Mutational analysis of a nanobody modelled against a CsbD-like protein

The target was a CsbD-like domain-containing protein from Pirellulaceae: MNWKQVKRQWPAVQNGIKRTWGKIDEMDLKMIHGERESFIRILAQRYHYTEAVAETKVDQFVACLQPDNESHQLPSWVSQRLQRCWDHVHFTSRR

The starting nanobody, numbered sequentially like the target, was: DVQLQASGGGSVQAGGSLRLSCVASQNVYSFFQTGWYRQVPGSQRERVALIYDGRAYYAGSVEGRFTISRDNAKNSIYLQMNNLKPEDSAVYYCRADTRRDYWGQGTQVTVSS

Co-folded model of the target and the binder:
């Protein structure tokens, strides 16, 4: 997704964030409000990442997002594909 | 570093009001994030009200009843709590976030039915 799509689909993106980063809560999500810079800063603060590391993780996460369209009947394998993308991003970022 | 001292807790009847104060050892506008948390025994601390990037944010359970503010002349952060409910009973902690987390010692709020 791009950041215009992230803002447009913010409720769905929030669910992905909560699944990826358990320390991010509802108040953090309100503070982020679909803004890239806020997402980077808040993630860095909650997880004690450098801003450079947080920027990488945020951009990789957004790159893995599928637009919520729009395809009302996405097959279940689409969800599994997104999960594998998240798992790869998490594993690589831990290193 | 940053020292925080919380006060203003006490006992009050449901529907009552309290104002919590947190005095900081430095300019309260210098914090990346600041605000109030609360904790009931056996539970994790939860966020109640925060100031981030000049804007106030509230937990849904307190929105419309609580107001966070700052007074730089007094190096203080306040939480005005109105229409208190028994479920608001907890130890309230102020927090300042810079490159490190700094916490006040907590102040007890008890709301009776």
């Amino acid at each position: 997704m791009n950041w215009k799509q992230v803002k447009r689909q913010w409720p769905a993106v929030q669910n992905g964030i909560k699944r990826t980063w358990g320390k991010i809560d509802e108040m953090d999500l309100k503070m982020i409000h679909g803004e890239r810079e806020s997402f980077i800063r808040i993630l860095a603060q909650r997880y004690h990442y450098t801003e450079a590391v947080a920027e990488t993780k945020v951009d990789q996460f957004v790159a893995c997002l599928q637009p919520d369209n729009e395809s009302h009947q996405l097959p279940s394998w689409v969800s599994q594909r997104l999960q594998r993308c998240w798992d790869h991003v998490h594993f690589t970022s831990r290193r | 570093d940053v020292q925080l001292q919380a006060s203003g807790g006490g006992s009050v009847q449901a529907g009552g009001s309290l104002r919590l104060s947190c005095v900081a050892s430095q300019n309260v506008y210098s914090f990346f994030q600041t605000g109030w948390y609360r904790q009931v025994p056996g539970s994790q601390r939860e966020r109640v009200a925060l100031i981030y990037d000049g804007r106030a944010y509230y937990a849904g359970s307190v929105e419309g009843r609580f107001t966070i503010s700052r007074d730089n002349a007094k190096n203080s952060i306040y939480l005005q709590m109105n229409n208190l409910k028994p479920e608001d009973s907890a130890v309230y902690y102020c927090r300042a976030d810079t490159r490190r987390d700094y916490w006040g010692q907590g102040t007890q709020v008890t709301v009776s039915s």

None of these binders was made or assayed, and all structures and binding effects are computed predictions.

The first round introduced p.Gln33Ile in CDR1, where the glutamine had only grazed the target's Met31. Predicted affinity was essentially unchanged. The isoleucine brushed the target's Gln45 instead, while the binder's Tyr52 lost its packing against Ile42. The starting design remained the working design.

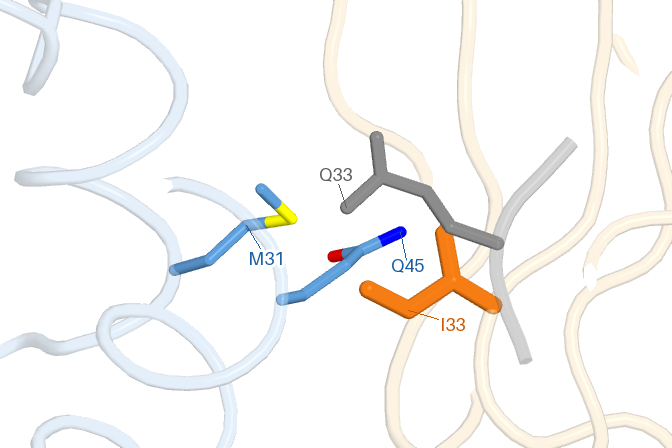
The p.Gln33Ile mutation with Met31 and Gln45; in close-ups the old side chain is gray, the new one orange and target residues blue. In every panel, a dashed line is a polar contact in that particular model; the description keeps to bonds found in a majority of the models.

Round 2 tested p.Phe32Leu, replacing a CDR1 ring that lay against the target's Arg41 and Gln45. The variant was predicted to bind about equally well and was not kept. Leucine made no consistent contact with the target, suggesting that the ring contributed little in this setting.

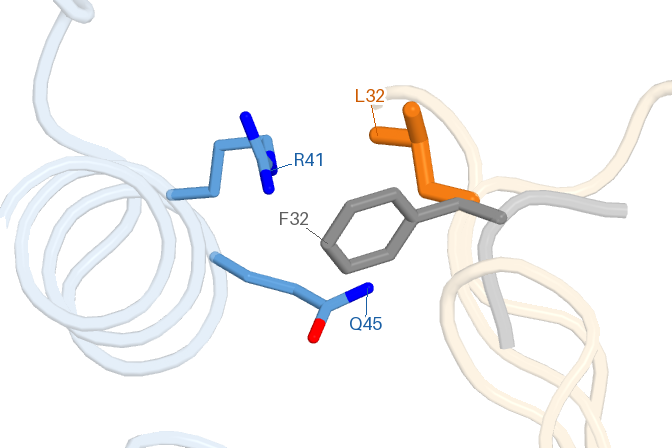
The p.Phe32Leu mutation with target residues Arg41 and Gln45.

In CDR2, p.Ala59Tyr enlarged a residue that lightly touched the target's Met27. Predicted affinity fell. The complex could not be modelled reliably, so the new contacts were unknown, but this edge of the interface may have had too little room for a ring.

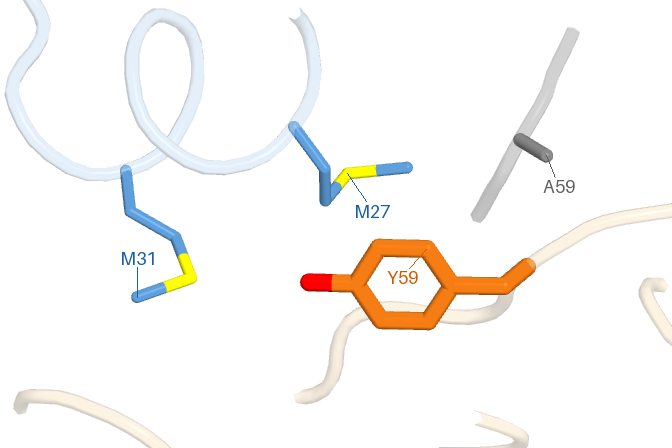
The p.Ala59Tyr mutation with target residues Met27 and Met31.

Next came p.Tyr52Ile, at a CDR2 position resting on the target's Met31 and Ile42. This variant was predicted to bind worse, and its placement on the target was uncertain. Although hydrophobic, the shorter, branched isoleucine probably could not cover the same surface as tyrosine.

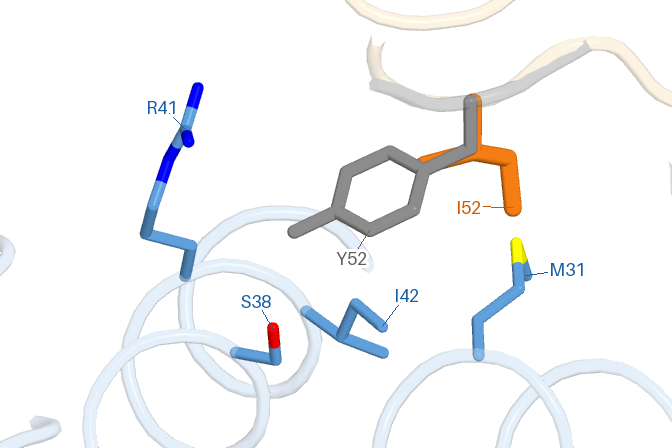
The p.Tyr52Ile variant superposed on the earlier design's pose, with target residues Met31, Ser38, Arg41 and Ile42.

Round 5 applied p.Tyr57Trp to the CDR2 ring that packed against the target's Met27, Lys30 and Met31. Predicted affinity was lower, and no dependable binding mode emerged. Aromatic character alone seemed insufficient, perhaps because the larger indole fitted poorly among these side chains.

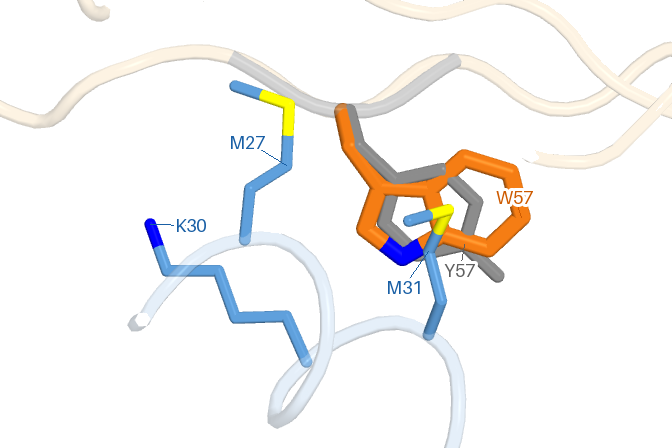
The p.Tyr57Trp variant superposed on the earlier design's pose, with target residues Met27, Lys30 and Met31.

With p.Asp101Gly, a CDR3 residue that had no lasting contact with the target lost its side chain. Predicted affinity rose, and the variant became the working design. Glycine made no lasting contact either, so the contacts did not explain the gain; altered loop flexibility or charge may have contributed.

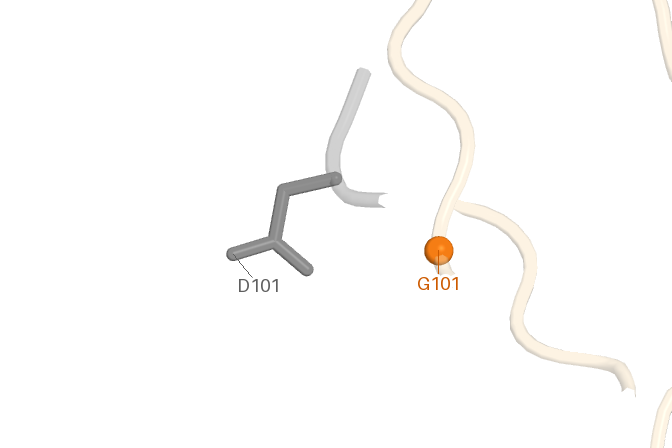
The p.Asp101Gly mutation, with no target residue near enough to be drawn.

Round 7 made p.Leu50Gly in CDR2, removing a side chain that sat against the target's Met27 and Met31. The variant was predicted to bind better and was carried forward. Glycine only skimmed the methionines, but the binder's Gln33 now packed on Met31 and its Tyr58 formed a backbone hydrogen bond with Lys30, although its Arg95 lay near the target's like-charged Arg46. Removing the leucine may have let the neighbouring residues settle closer to the target helix.

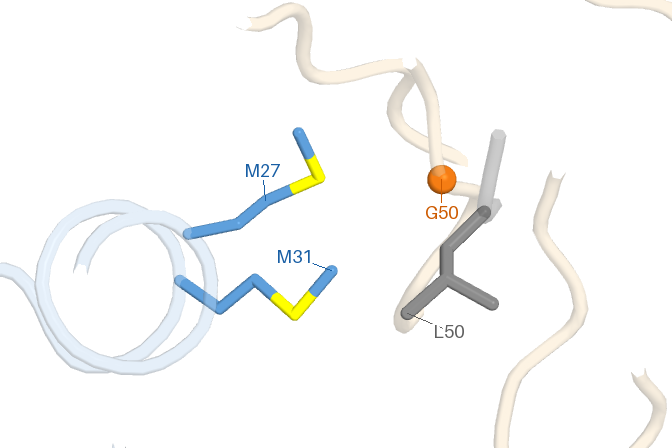
The p.Leu50Gly mutation with target residues Met27 and Met31.

The pair p.Tyr52Leu/p.Tyr57Trp followed. In the working design, Tyr52 lay against the target's Met31, Ser38 and Ile42 and hydrogen-bonded to Ser38, while Tyr57 covered Met27, Lys30 and Met31. Predicted affinity fell sharply, with no trustworthy model of the complex. Leucine could not supply the hydrogen bond, and tryptophan had already been unfavourable alone, but their shares of the loss could not be separated.

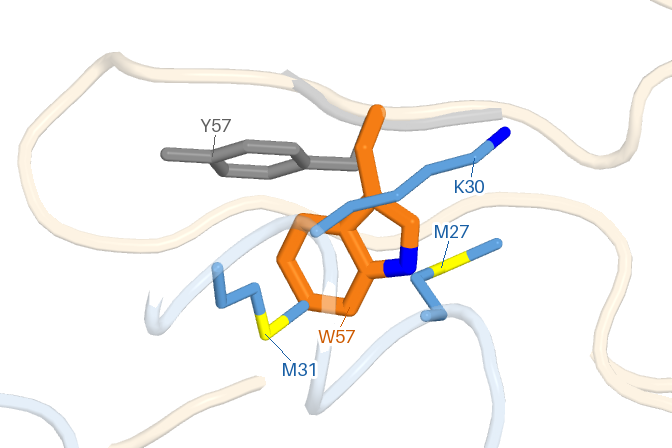
The p.Tyr57Trp mutation of the double variant, superposed on the earlier design's pose, with target residues Met27, Lys30 and Met31.

Round 9 examined p.Ala59Pro, where the alanine still made glancing contact with the target's Met27. Predicted affinity was lower. Proline touched Met27 and Lys30 only lightly, and its ring may have constrained the backbone unfavourably. Together with the tyrosine result, this suggested a preference for a small, undemanding residue.

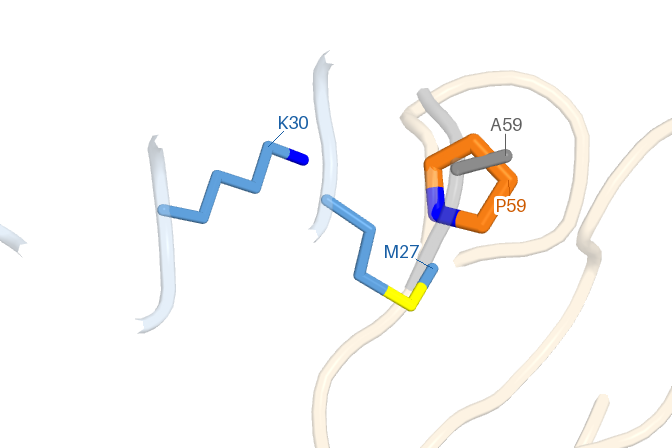
The p.Ala59Pro mutation with target residues Met27 and Lys30.

Round 10 returned to p.Phe32Leu, with the phenylalanine now lying against the target's Ile42 as well as Arg41 and Gln45. This time the variant was predicted to bind worse. Leucine retained only the Gln45 contact, while the binder's Gln33 gained packing on Gln45 and hydrogen bonds to Gln45 and Arg46. These polar interactions apparently did not compensate for the lost packing.

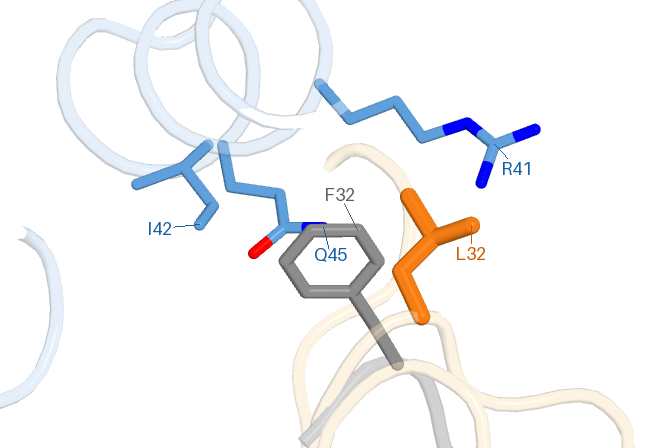
The p.Phe32Leu mutation with target residues Arg41, Ile42 and Gln45.

In round 11, p.Tyr58Leu altered the CDR2 residue whose backbone hydrogen-bonded to the target's Lys30. Predicted affinity held steady, and the working design was retained. Leucine preserved the bond, as would be expected of an interaction made by the main chain.

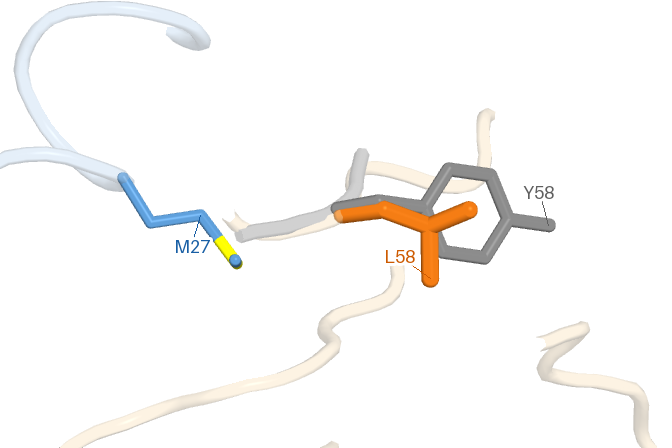
The p.Tyr58Leu mutation with target residue Met27.

The combination p.Gln33Leu/p.Tyr57Lys changed a glutamine resting on the target's Met31 and the tyrosine spanning Met27, Lys30 and Met31. It was predicted to bind much worse and could not be positioned with confidence. Lysine may have given up the ring's packing while bringing positive charge near the target's Lys30, though the leucine could also have contributed.

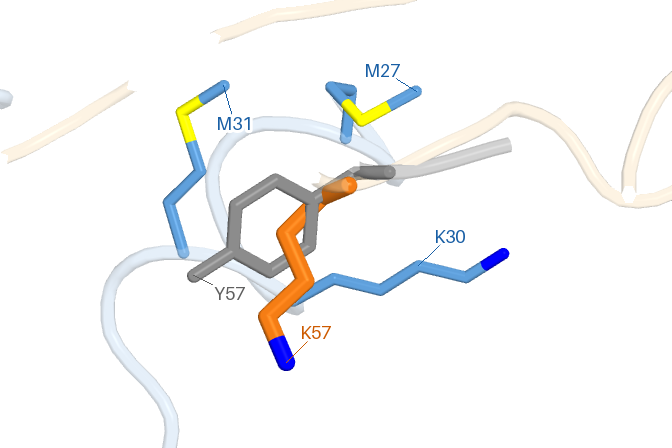
The p.Tyr57Lys mutation of the double variant, with target residues Met27, Lys30 and Met31.

Round 13 introduced p.Tyr57Leu/p.Tyr58Asn at the adjacent tyrosines, the first packed against the target's Met27, Lys30 and Met31 and the second bonded to Lys30 through its backbone. A large fall in predicted affinity resulted, and the binding mode was unresolved. Since position 58 had tolerated leucine, losing the Tyr57 ring was the likelier cause, but asparagine was never tested alone.

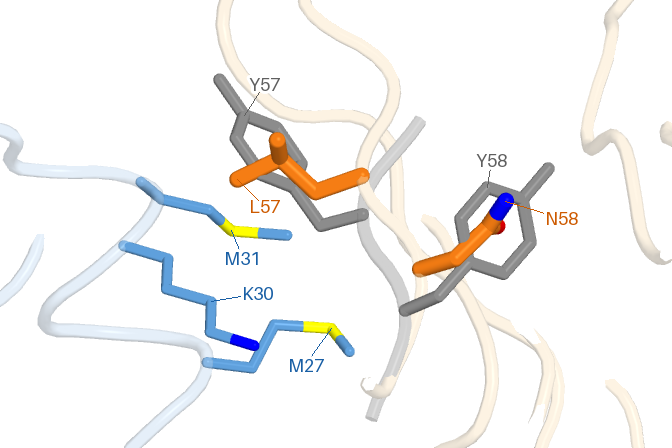
The p.Tyr57Leu/p.Tyr58Asn mutations with target residues Met27, Lys30 and Met31.

The single mutation p.Tyr52Met replaced the ring that contacted the target's Met31, Ser38 and Ile42 and hydrogen-bonded to Ser38. Predicted affinity was far lower, and no reliable complex was obtained. Like isoleucine and leucine, methionine lacked both a flat face and a hydroxyl, either of which may have been needed here.

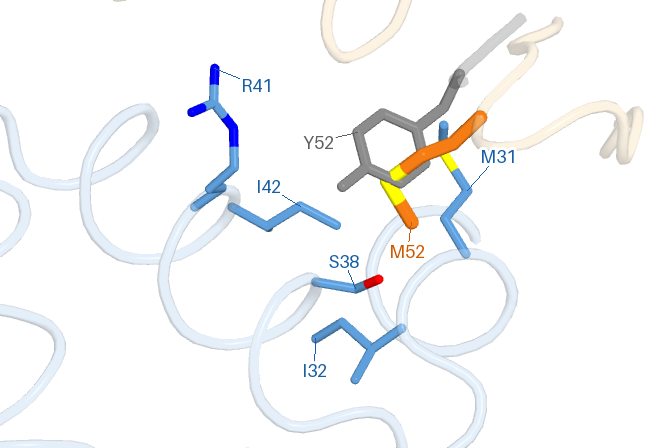
The p.Tyr52Met mutation with target residues Met31, Ile32, Ser38, Arg41 and Ile42.

In CDR3, p.Arg99Gly removed a side chain from a position just within reach of the target's Gln45 and His48. Predicted affinity fell. Glycine kept the same faint contacts, which left the loss unexplained.

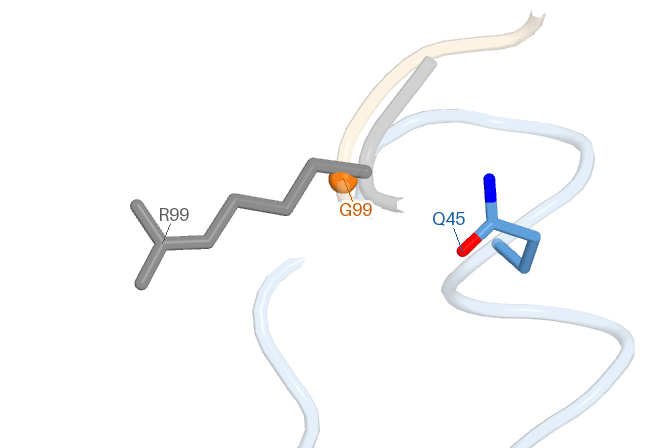
The p.Arg99Gly mutation with target residue Gln45.

Round 16 combined p.Phe32Leu/p.Gln33Ile, where phenylalanine had packed against the target's Arg41, Ile42 and Gln45, and glutamine against Met31. Predicted affinity rose markedly, and the double variant became the working design. Leu32 lay against Arg41 and Gln45, while Ile33 reached both Met31 and Ile42, plausibly suiting this hydrophobic patch better than a polar amide. Leucine alone had been unfavourable in the same background, so adding isoleucine reversed the outcome. Isoleucine alone had been neutral in the starting design, however, and may have depended on Leu32, the earlier glycine mutations or both.

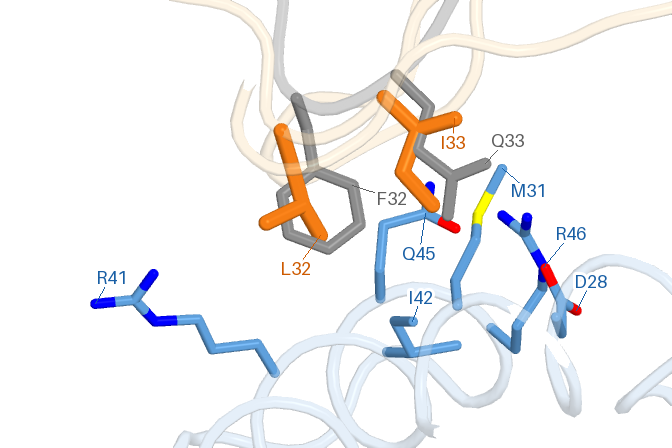
The p.Phe32Leu/p.Gln33Ile mutations with target residues Asp28, Met31, Arg41, Ile42, Gln45 and Arg46.

Round 17 tested p.Ile33Tyr/p.Tyr57Arg, replacing the isoleucine on the target's Met31 and Ile42 and the tyrosine on Met27, Lys30 and Met31. The variant was predicted to bind far worse, and its orientation on the target remained uncertain. Tyrosine may have crowded position 33, and arginine may have been repelled by the target's Lys30, but neither effect was isolated.

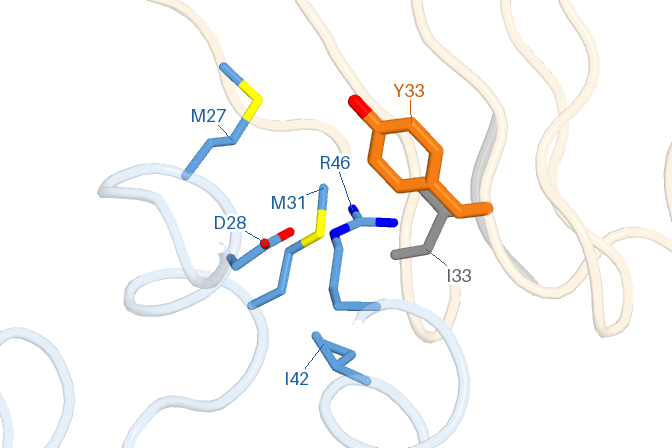
The p.Ile33Tyr mutation of the double variant, superposed on the earlier design's pose, with target residues Met27, Asp28, Met31, Ile42 and Arg46.

The best design overall came from round 16 and carried p.Phe32Leu/p.Gln33Ile/p.Leu50Gly/p.Asp101Gly. Its interface was modelled with confidence, and its predicted affinity was far higher than that of the starting nanobody. Its sequence was: DVQLQASGGGSVQAGGSLRLSCVASQNVYSFLITGWYRQVPGSQRERVAGIYDGRAYYAGSVEGRFTISRDNAKNSIYLQMNNLKPEDSAVYYCRADTRRGYWGQGTQVTVSS

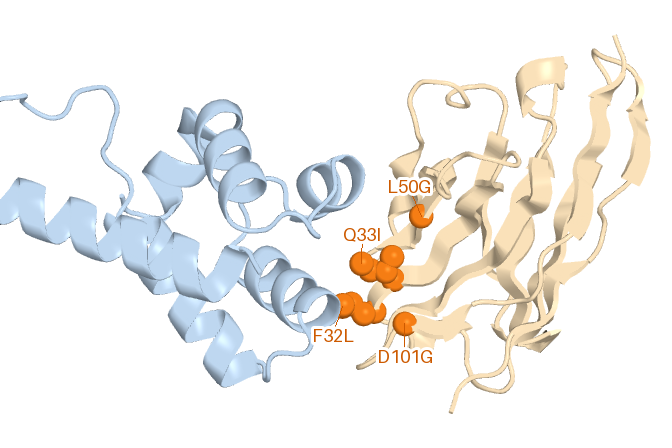
The final complex, with the target pale blue, the binder pale orange and side chains that differ from the start shown as orange spheres.

The predictions favoured a binder that covered the target's helical patch of Met27, Met31 and Ile42 with closely fitting side chains. On the binder, this meant tyrosine at 52, also hydrogen-bonded to the target's Ser38, and tyrosine at 57, also lying against Lys30. It further meant a compact hydrophobic isoleucine at 33 paired with leucine at 32, with glycine preferred to leucine at 50 and to aspartate at 101.

Polar contacts surrounded this patch, although they were never tested by mutation. The binder's framework Arg47 formed salt bridges with the target's Asp25 and Asp28, its Asp97 engaged Gln45 and Arg46, and its Arg100 backbone hydrogen-bonded to Gln45. The binder's Arg47 and Arg95 both remained near the like-charged Arg46 of the target.

Position 58 tolerated leucine, but the predictions argued against replacing Tyr52 or Tyr57, putting a bulky or rigid residue at 59, or reducing Arg99 to glycine. They also cautioned against judging positions 32 and 33 separately, since mutations that gave no predicted benefit alone were strongly favoured together in the later background.